# Minibinder mutations against a Bacteroidota DUF6624 domain-containing protein

Target sequence: MKSEVDKGNAKPSNYGLLVDRVMLNIGKQQVYGTQVDYNMETGQAFPRDLKDRAEVNKRRKSIGLEPIEEYLNGMSEMHFEMNKEGYLKKGIREPKLYKVE

Starting minibinder (87 residues): QSLTSDELRALVRYMYPIWKAALKRKGKKAALRAAKKAYKYYRRKYGSRLTPDDFIQIIAYLDQRADDPDAEEISDEEIEEFIAALQ

This is the structural model for those sequences.
């Protein structure tokens, strides 16, 4: 699968998604952080069972993915919008986002 | 009891032009509102077979593809690749 990304056959997001779903399905930690859960008190997305969080952006860069913080912020914003009525009822008017340069 | 490949393919093909057009015309917030309207429709149609998380994963994929200047349309081959990665 990685060699197919190197040859341009598979898109980086599809490759990362496949790897992470396979790893989680066999009880292992995900590699690229594509699979997330949400903090329902803040709306903030966070990766499930991620291998070596400190080095994840090196792994993501190696297959052409954006930094995980940008990805997670997008997921947070989408999640918040889909669940906005519930968040507003709790007094939460925007999701908590990661700092991005 | 998730959506079938045919149902996912139809959803992706329907949503991409809507997402891209809304994004181009009025930006991310407008695109999200359009996506939420579509989500309510598909949620009513498919019930628990379509979770919010599944739908968000699809929209994240469409948003990533819309950033690619060469991605006017998503090929059938690429859609099948994405569907396989989801399953």
């Amino acid at each position: 699968m990685k060699s197919e990304v190197d040859k341009g056959n598979a898109k980086p997001s599809n490759y990362g998604l496949l790897v992470d779903r396979v790893m989680l399905n066999i009880g292992k930690q995900q590699v690229y952080g594509t699979q997330v859960d949400y903090n329902m008190e803040t709306g903030q997305a966070f990766p499930r069972d991620l291998k070596d969080r400190a080095e994840v952006n090196k792994r993501r860069k190696s297959i052409g993915l954006e930094p995980i913080e940008e990805y997670l912020n997008g997921m947070s914003e989408m999640h918040f919008e889909m669940n906005k009525e519930g968040y507003l009822k709790k007094g939460i008017r925007e999701p908590k986002l990661y700092k991005v340069e | 009891q998730s959506l079938t490949s045919d149902e996912l393919r139809a959803l992706v093909r329907y949503m991409y032009p809507i997402w891209k057009a809304a994004l181009k015309r009025k930006g991310k917030k407008a695109a999200l509102r359009a996506a939420k309207k579509a989500y309510k429709y598909y949620r009513r149609k498919y019930g628990s077979r379509l979770t919010p998380d599944d739908f968000i994963q699809i929209i994240a994929y469409l948003d990533q593809r819309a950033d690619d200047p060469d991605a006017e349309e998503i090929s059938d081959e690429e859609i099948e690749e994405f569907i396989a990665a989801l399953q």

The site on this DUF6624 domain-containing protein is largely helical. At one end, target Met78 and Met82 offer a hydrophobic surface to binder helices 1, 2 and 3, with the target's acidic Glu81 and Glu85 alongside. At the other, binder helix 4 lies against target Leu17 and Leu18, which are flanked by Lys11, Asn14 and Arg21.

All structures and outcomes here are computed predictions, untested by experiment. Each variant is made from the working design, the best one so far, and compared with it.

## L32W/A85D

The takeaway for L32W/A85D is that predicted binding deteriorates. In binder helix 2, Trp32 keeps the leucine's contact with target Met78 but loses target Glu81. In helix 4, Asp85 retains a backbone hydrogen bond to target Arg21 but gives up alanine's packing against Leu17 and Leu18, plausibly because a carboxylate suits that greasy patch poorly. The binder also shifts on the target, and neither mutation is kept.

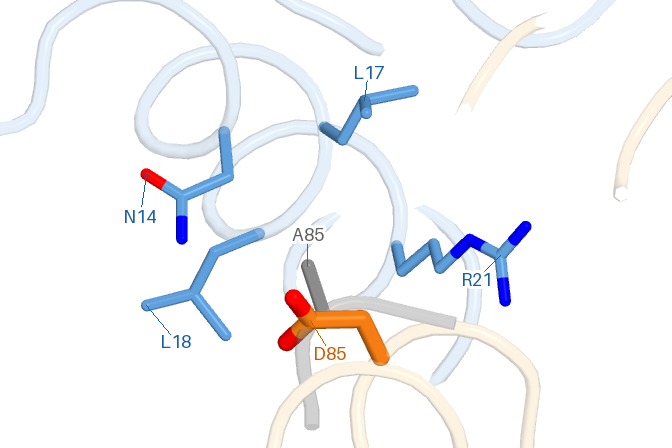
A85D, with the old side chain in gray, the new one in orange, and target Asn14, Leu17, Leu18 and Arg21 in blue. In every panel, a dashed line is a polar contact in that particular model; the description keeps to bonds found in a majority of the models.

## Q57I/A60V

Following Q57I/A60V, the binder is expected to hold the target less tightly. In helix 3, Ile57 still meets target Leu17, but its hydrocarbon side chain cannot replace glutamine's hydrogen bond to Tyr71. Binder Val60 rests against target Tyr71 and Met75, whereas alanine lay against Met78. The lost hydrogen bond may outweigh the new packing, and the pair is dropped.

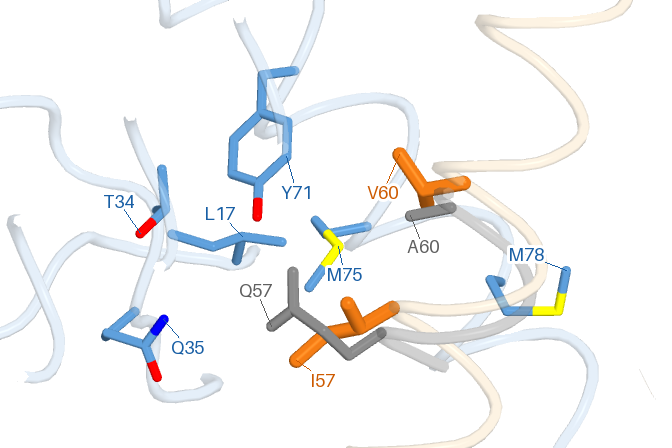
Q57I/A60V beside target Leu17, Tyr71, Met75 and Met78.

## L32H/R33Y/I56M

In a few words, the prediction for L32H/R33Y/I56M is much worse. The variant cannot be placed reliably, so only the old contacts offer clues. Binder Leu32 and Ile56 both lie against target Met78, with Ile56 also reaching Met75, His79 and Met82, while binder Arg33 only grazes target Glu81. Disturbing this hydrophobic cluster from two sides may be too much. The starting design stays.

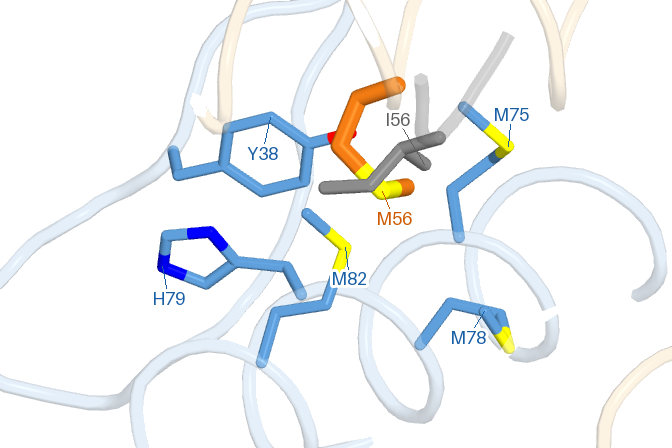
I56M among target Tyr38, Met75, Met78, His79 and Met82.

## Y61F/F82N

There is reason to expect that Y61F/F82N makes binding weaker. Binder Tyr61 only brushes target Ser13 and Asn14, but Phe82 on helix 4 sits against target Leu17. Neither replacement keeps a steady contact. Removing an aromatic ring from the leucine is the more obvious cost, although the effects are not separated, and both mutations are discarded.

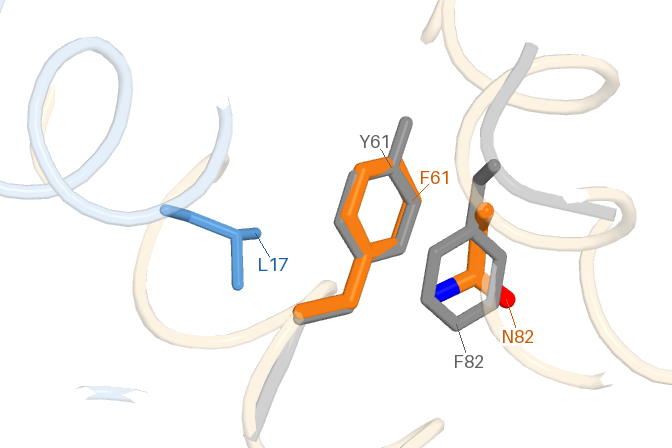
Y61F/F82N near target Leu17, with the old binder laid onto the new pose.

## A35S/F82R

The A35S/F82R variant, set against the working design, is predicted to be a far weaker binder. No dependable binding arrangement emerges. Binder Ala35 lies at the edge of target Met82 and binder Phe82 covers target Leu17, so both mutations bring polar groups toward hydrophobic surface, a likely mismatch. Neither is retained.

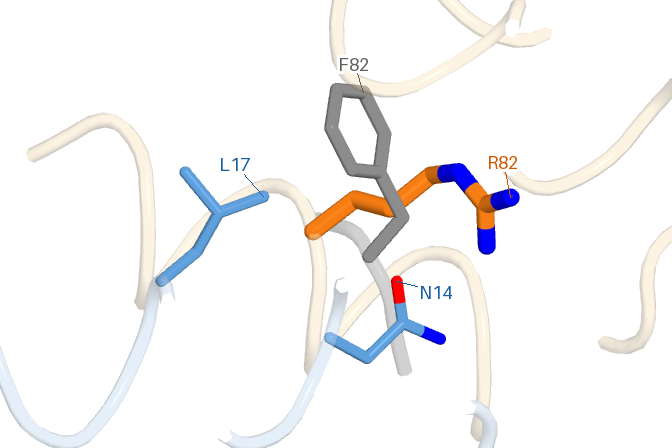
F82R with target Asn14 and Leu17.

## K36R

Should the binder carry K36R, its predicted affinity rises sharply. Like the lysine, Arg36 on helix 2 lies along target Glu81 and Met82 and forms a salt bridge with Glu85, though the hydrogen bond to the target's Glu81 backbone disappears. Arginine's broad, flat guanidinium group may fit this acidic rim better, but the contacts alone do not explain so large a gain. K36R enters the working design.

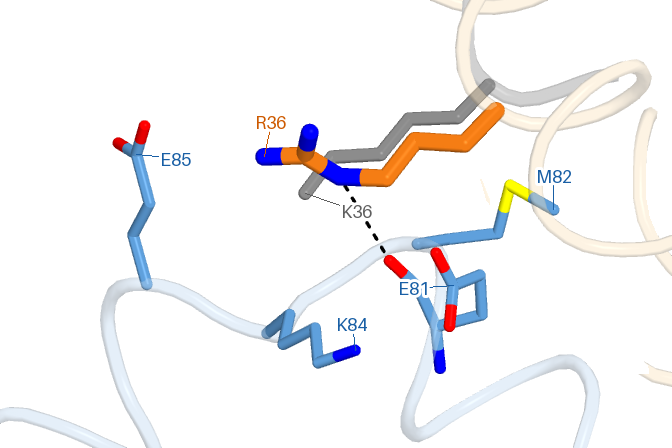
K36R beside target Glu81, Met82, Lys84 and Glu85.

## P17V/I56L/E78A

For P17V/I56L/E78A, the takeaway is that modelled binding deteriorates badly. Beforehand, binder Ile56 sits among the target's methionines, Glu78 leans on target Lys11, and Pro17 in helix 1 has no lasting partner on the target. Replacing that proline could alter the binder's own shape, but without a trustworthy complex the cause stays open. The variant is set aside.

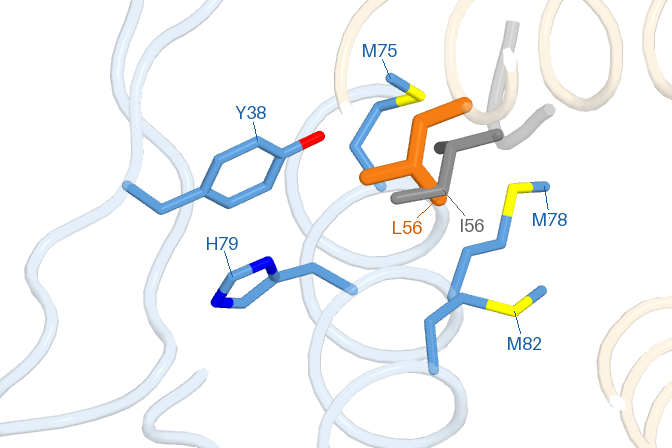
I56L surrounded by target Tyr38, Met75, Met78, His79 and Met82.

## A35I/D53E/L86D

Following A35I/D53E/L86D, the binder is predicted to bind far less tightly. In the working design, Ala35 and Asp53 only skim target Met82 and Tyr38, respectively, while Leu86 rests on target Leu17 and hydrogen-bonds through its backbone to Arg21. The variant's placement is uncertain, but trading that leucine for a charge is a plausible liability. None of these mutations goes forward.

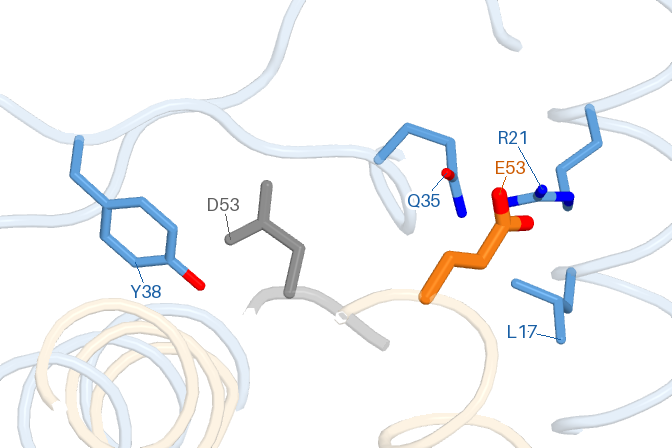
D53E near target Leu17, Arg21, Gln35 and Tyr38, with the variant laid onto the earlier design's pose.

## S48D/I59L

In a word, the computed verdict on S48D/I59L is better. Binder position 48 lies in a loop and stays clear of the target, while Leu59 in helix 3 meets target Met78 as isoleucine did. Nearby, binder Gln57 gains contact with target Leu17, and binder Asp63 reaches Met78 as Ala60 leaves it. Leucine's different branching may reseat the helix, though Asp48 could also contribute. Both join the working design.

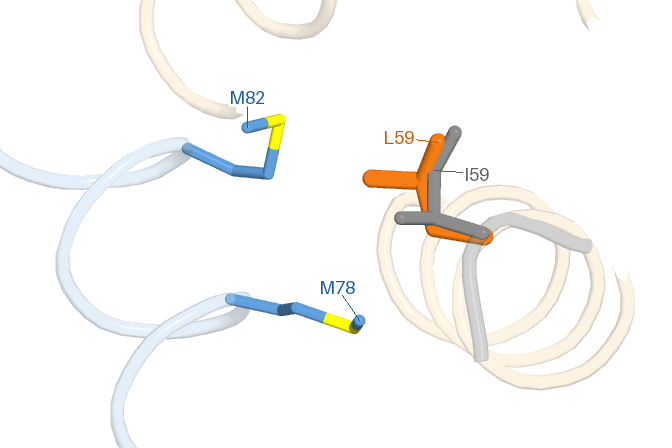
I59L next to target Met78 and Met82.

## R33K/E81L/F82Y

R33K/E81L/F82Y can be expected to make binding much weaker. Binder Glu81 hydrogen-bonds to target Asn14 and the Lys11 backbone, whereas Leu81 hardly reaches Asn14. Binder Tyr82 still covers target Leu17, and position 33 remains peripheral. Binder Gln57 also loses its packing against Leu17 and its hydrogen bonds to target Gln35 and Tyr71, suggesting a disturbance that spreads to helix 3. No single mutation can be blamed, and all are dropped.

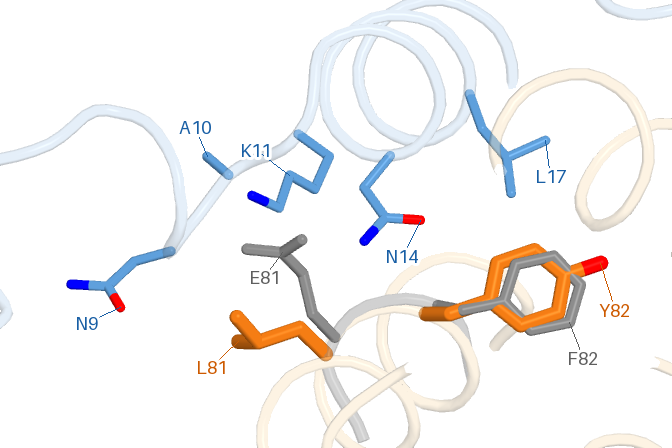
E81L/F82Y with target Ala10, Lys11, Asn14 and Leu17.

## E78Y

Set against the working design, the E78Y variant is modelled as a weaker binder. On helix 4, the tyrosine lies against target Ala10 and Asn14 instead of Lys11, and across the interface binder Arg36 loses touch with target Met82. The bulky ring may nudge the binder out of its better seating. The mutation is not adopted.

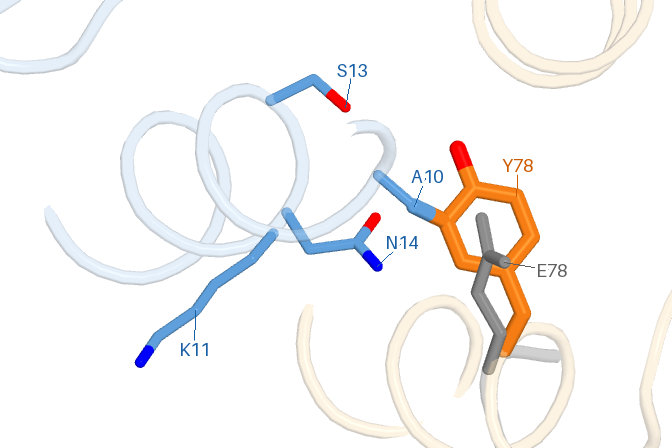
E78Y alongside target Ala10, Lys11, Ser13 and Asn14.

## P52Q/I56L/E78A

Should the binder carry P52Q/I56L/E78A, its affinity is predicted to rise. Where Pro52 made no steady contact, Gln52 in helix 3 rests on target Met82 and hydrogen-bonds to Asn83. Binder Leu56 keeps target Met78 and His79 but exchanges Met75 and Met82 for Tyr38. Binder Ala78 leaves target Lys11, and Gln57 swaps its hydrogen bond with target Gln35 for one to the Thr34 backbone.

I56L/E78A fares badly alongside P17V, so context matters. The new glutamine contacts are an attractive explanation, but the background now also includes S48D/I59L. All three mutations are carried forward.

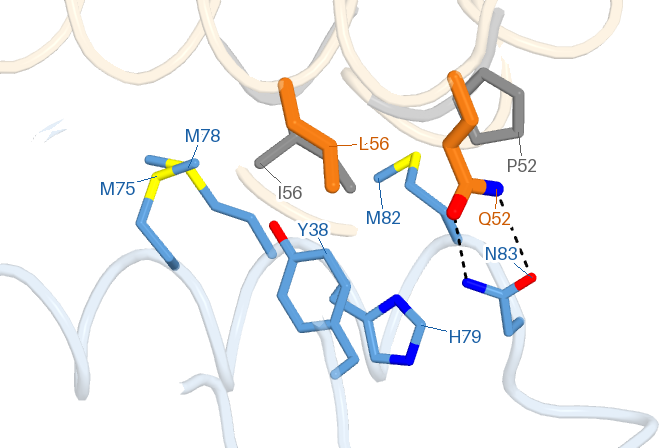
P52Q/I56L among target Tyr38, Met78, His79, Met82 and Asn83.

## Q52K/D53S/L59R

The upshot of Q52K/D53S/L59R is that predicted binding deteriorates severely. The mutations remove the glutamine that bonds to target Asn83, alter a marginal contact with target Val36 and Arg48, and put a charge where binder Leu59 meets target Met78. Burying arginine there would probably be costly, though no reliable structure shows it. The working design is unchanged.

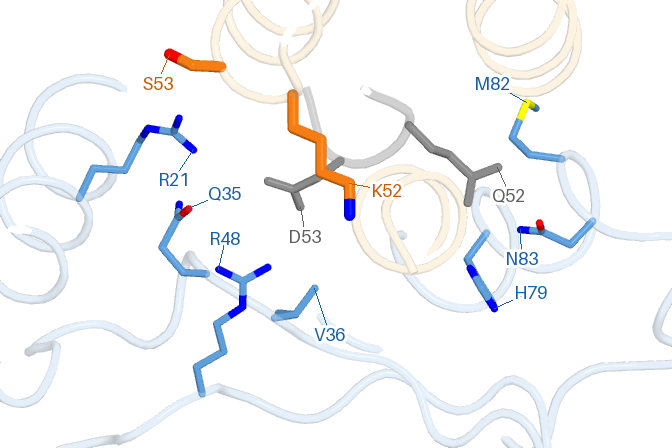
Q52K/D53S near target Val36, Arg48, Met82 and Asn83, with the variant laid onto the earlier design's pose.

## E81S

Following E81S, the binder is expected to bind about as tightly as the working design. Serine preserves the glutamate's hydrogen bond to target Asn14 while giving up its packing there. Neither length nor negative charge seems essential at this helix 4 position. With no clear gain, binder Glu81 stays.

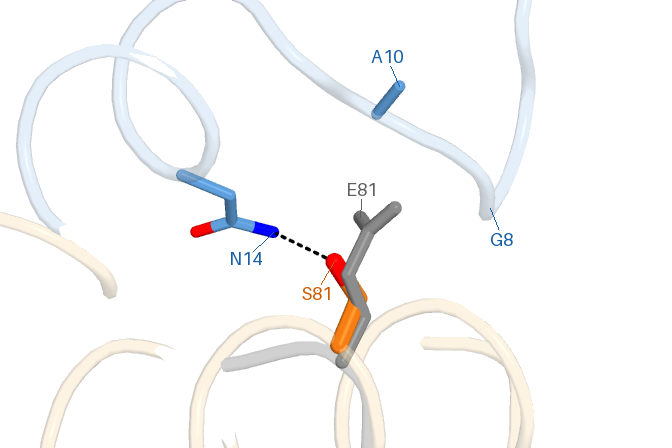
E81S with target Gly8, Ala10 and Asn14.

## R9K

Summed up in a word, the predicted effect of R9K is neutral. Neither residue at this helix 1 position engages the target steadily, and the positive charge is conserved. A new contact between binder Tyr61 and target Ala10 brings no evident benefit, so Arg9 remains.

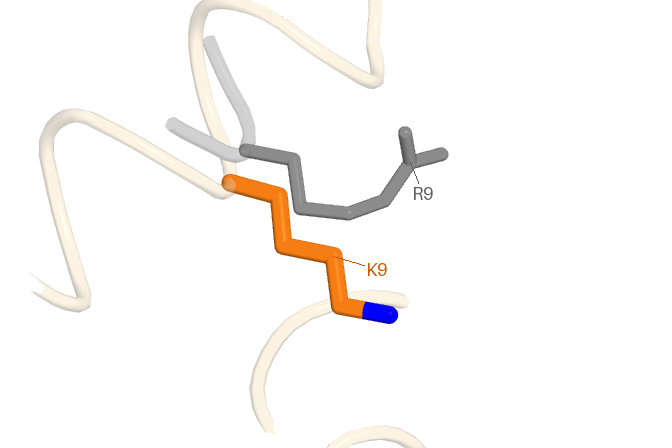
R9K, with no target residue close enough to be drawn.

## L32Y/Q52M/L56Y

There is reason to expect much weaker binding from L32Y/Q52M/L56Y. Binder Tyr56 adds packing against target Met82 and hydrogen bonds to His79 and Asn83. However, Met52 loses the glutamine's hold on target Met82 and Asn83, and Tyr32 loses target Glu77. Binder Trp19 also leaves target Met78, Lys28 loses its salt bridge to target Glu77, and Arg36 comes away from target Glu81. The larger rings may gain local contacts by prying neighbors loose. The variant is rejected.

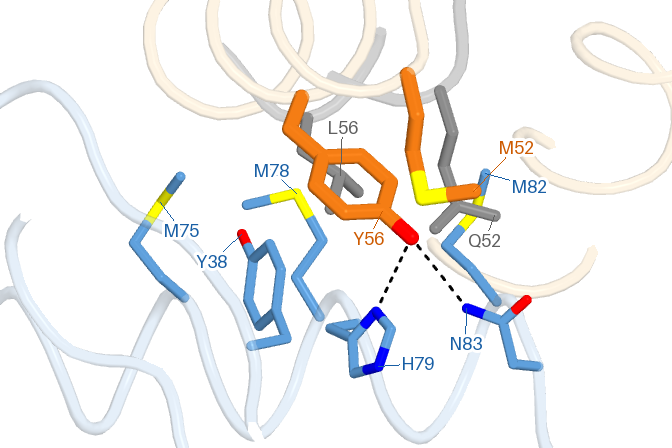
Q52M/L56Y beside target Tyr38, Met78, His79, Met82 and Asn83.

## D54Y/Q57N/A60M

The D54Y/Q57N/A60M variant is predicted to be roughly equivalent to the working design. Along helix 3, Tyr54 forfeits aspartate's salt bridge to target Arg21, and the shorter Asn57 loses the hydrogen bonds to target Thr34 and Tyr71. In return, binder Met60 settles against target Tyr71, Gly74, Met75 and Met78, a surface alanine scarcely reaches. Hydrophobic packing may offset the polar losses, but the set is not taken up.

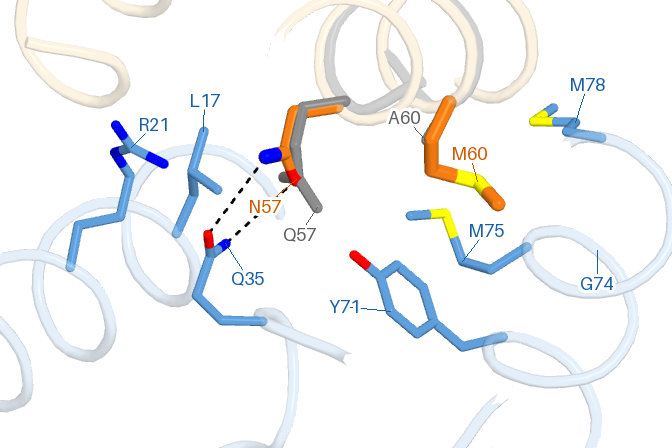
Q57N/A60M with target Leu17, Gln35, Tyr71, Gly74, Met75 and Met78.

## E81K

Should the binder carry E81K, its computed affinity holds about steady. Lys81 loses the hydrogen bond to target Asn14 and makes only glancing contact, while binder Gln52 picks up a hydrogen bond to target His79. Tolerance of a charge reversal suggests that binder position 81 contributes little in this background. The glutamate is retained.

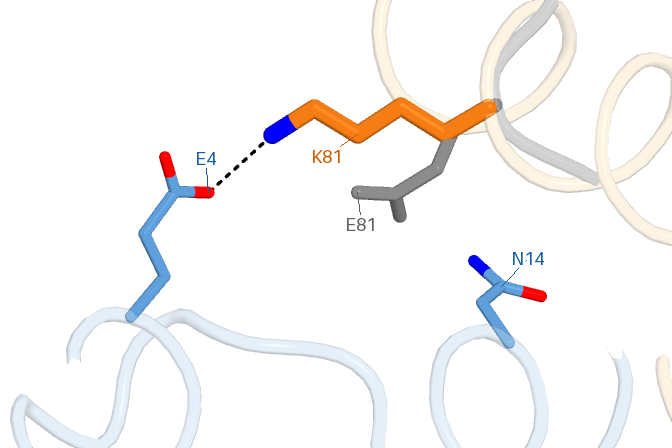
E81K near target Glu4 and Asn14.

## K36R/S48D/P52Q/I56L/I59L/E78A

The best design overall combines K36R, S48D/I59L and P52Q/I56L/E78A. It is predicted to bind far better than the starting design, with a confidently modelled interface.

Final sequence: QSLTSDELRALVRYMYPIWKAALKRKGKKAALRAARKAYKYYRRKYGDRLTQDDFLQILAYLDQRADDPDAEEISDEAIEEFIAALQ

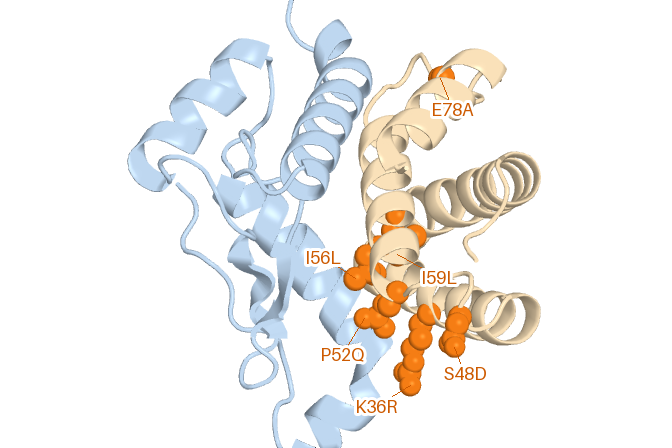
The whole final complex, with the target in pale blue, the binder in pale orange, and side chains that differ from the start as orange spheres.

## What the predictions favor

The predictions favor a close hydrophobic fit around two target methionines. Binder Trp19, Leu32, Leu56 and Leu59 surround Met78, while binder Tyr39 and Phe55 cover Met82. At the other end, nonpolar binder Phe82 and Ala85 suit the target's Leu17 patch.

Around these patches, the clearest preference is arginine at binder position 36, beside the target's acidic rim, the only gain traced to a single mutation. Binder glutamines 52, 57 and 64 supply hydrogen bonds, and Lys28 and Asp54 pair with target Glu77 and Arg21, respectively. The polar contacts at 54 and 57 appear exchangeable for added packing at 60. Binder position 81 accepts serine or lysine, and position 9 accepts lysine.

The predictions disfavor tyrosine at binder position 78. They also argue against polar or charged replacements at 59, 82, 85 and 86, and aromatic rings at 32 and 56, although those warnings come from combined mutations and are less certain for any one position.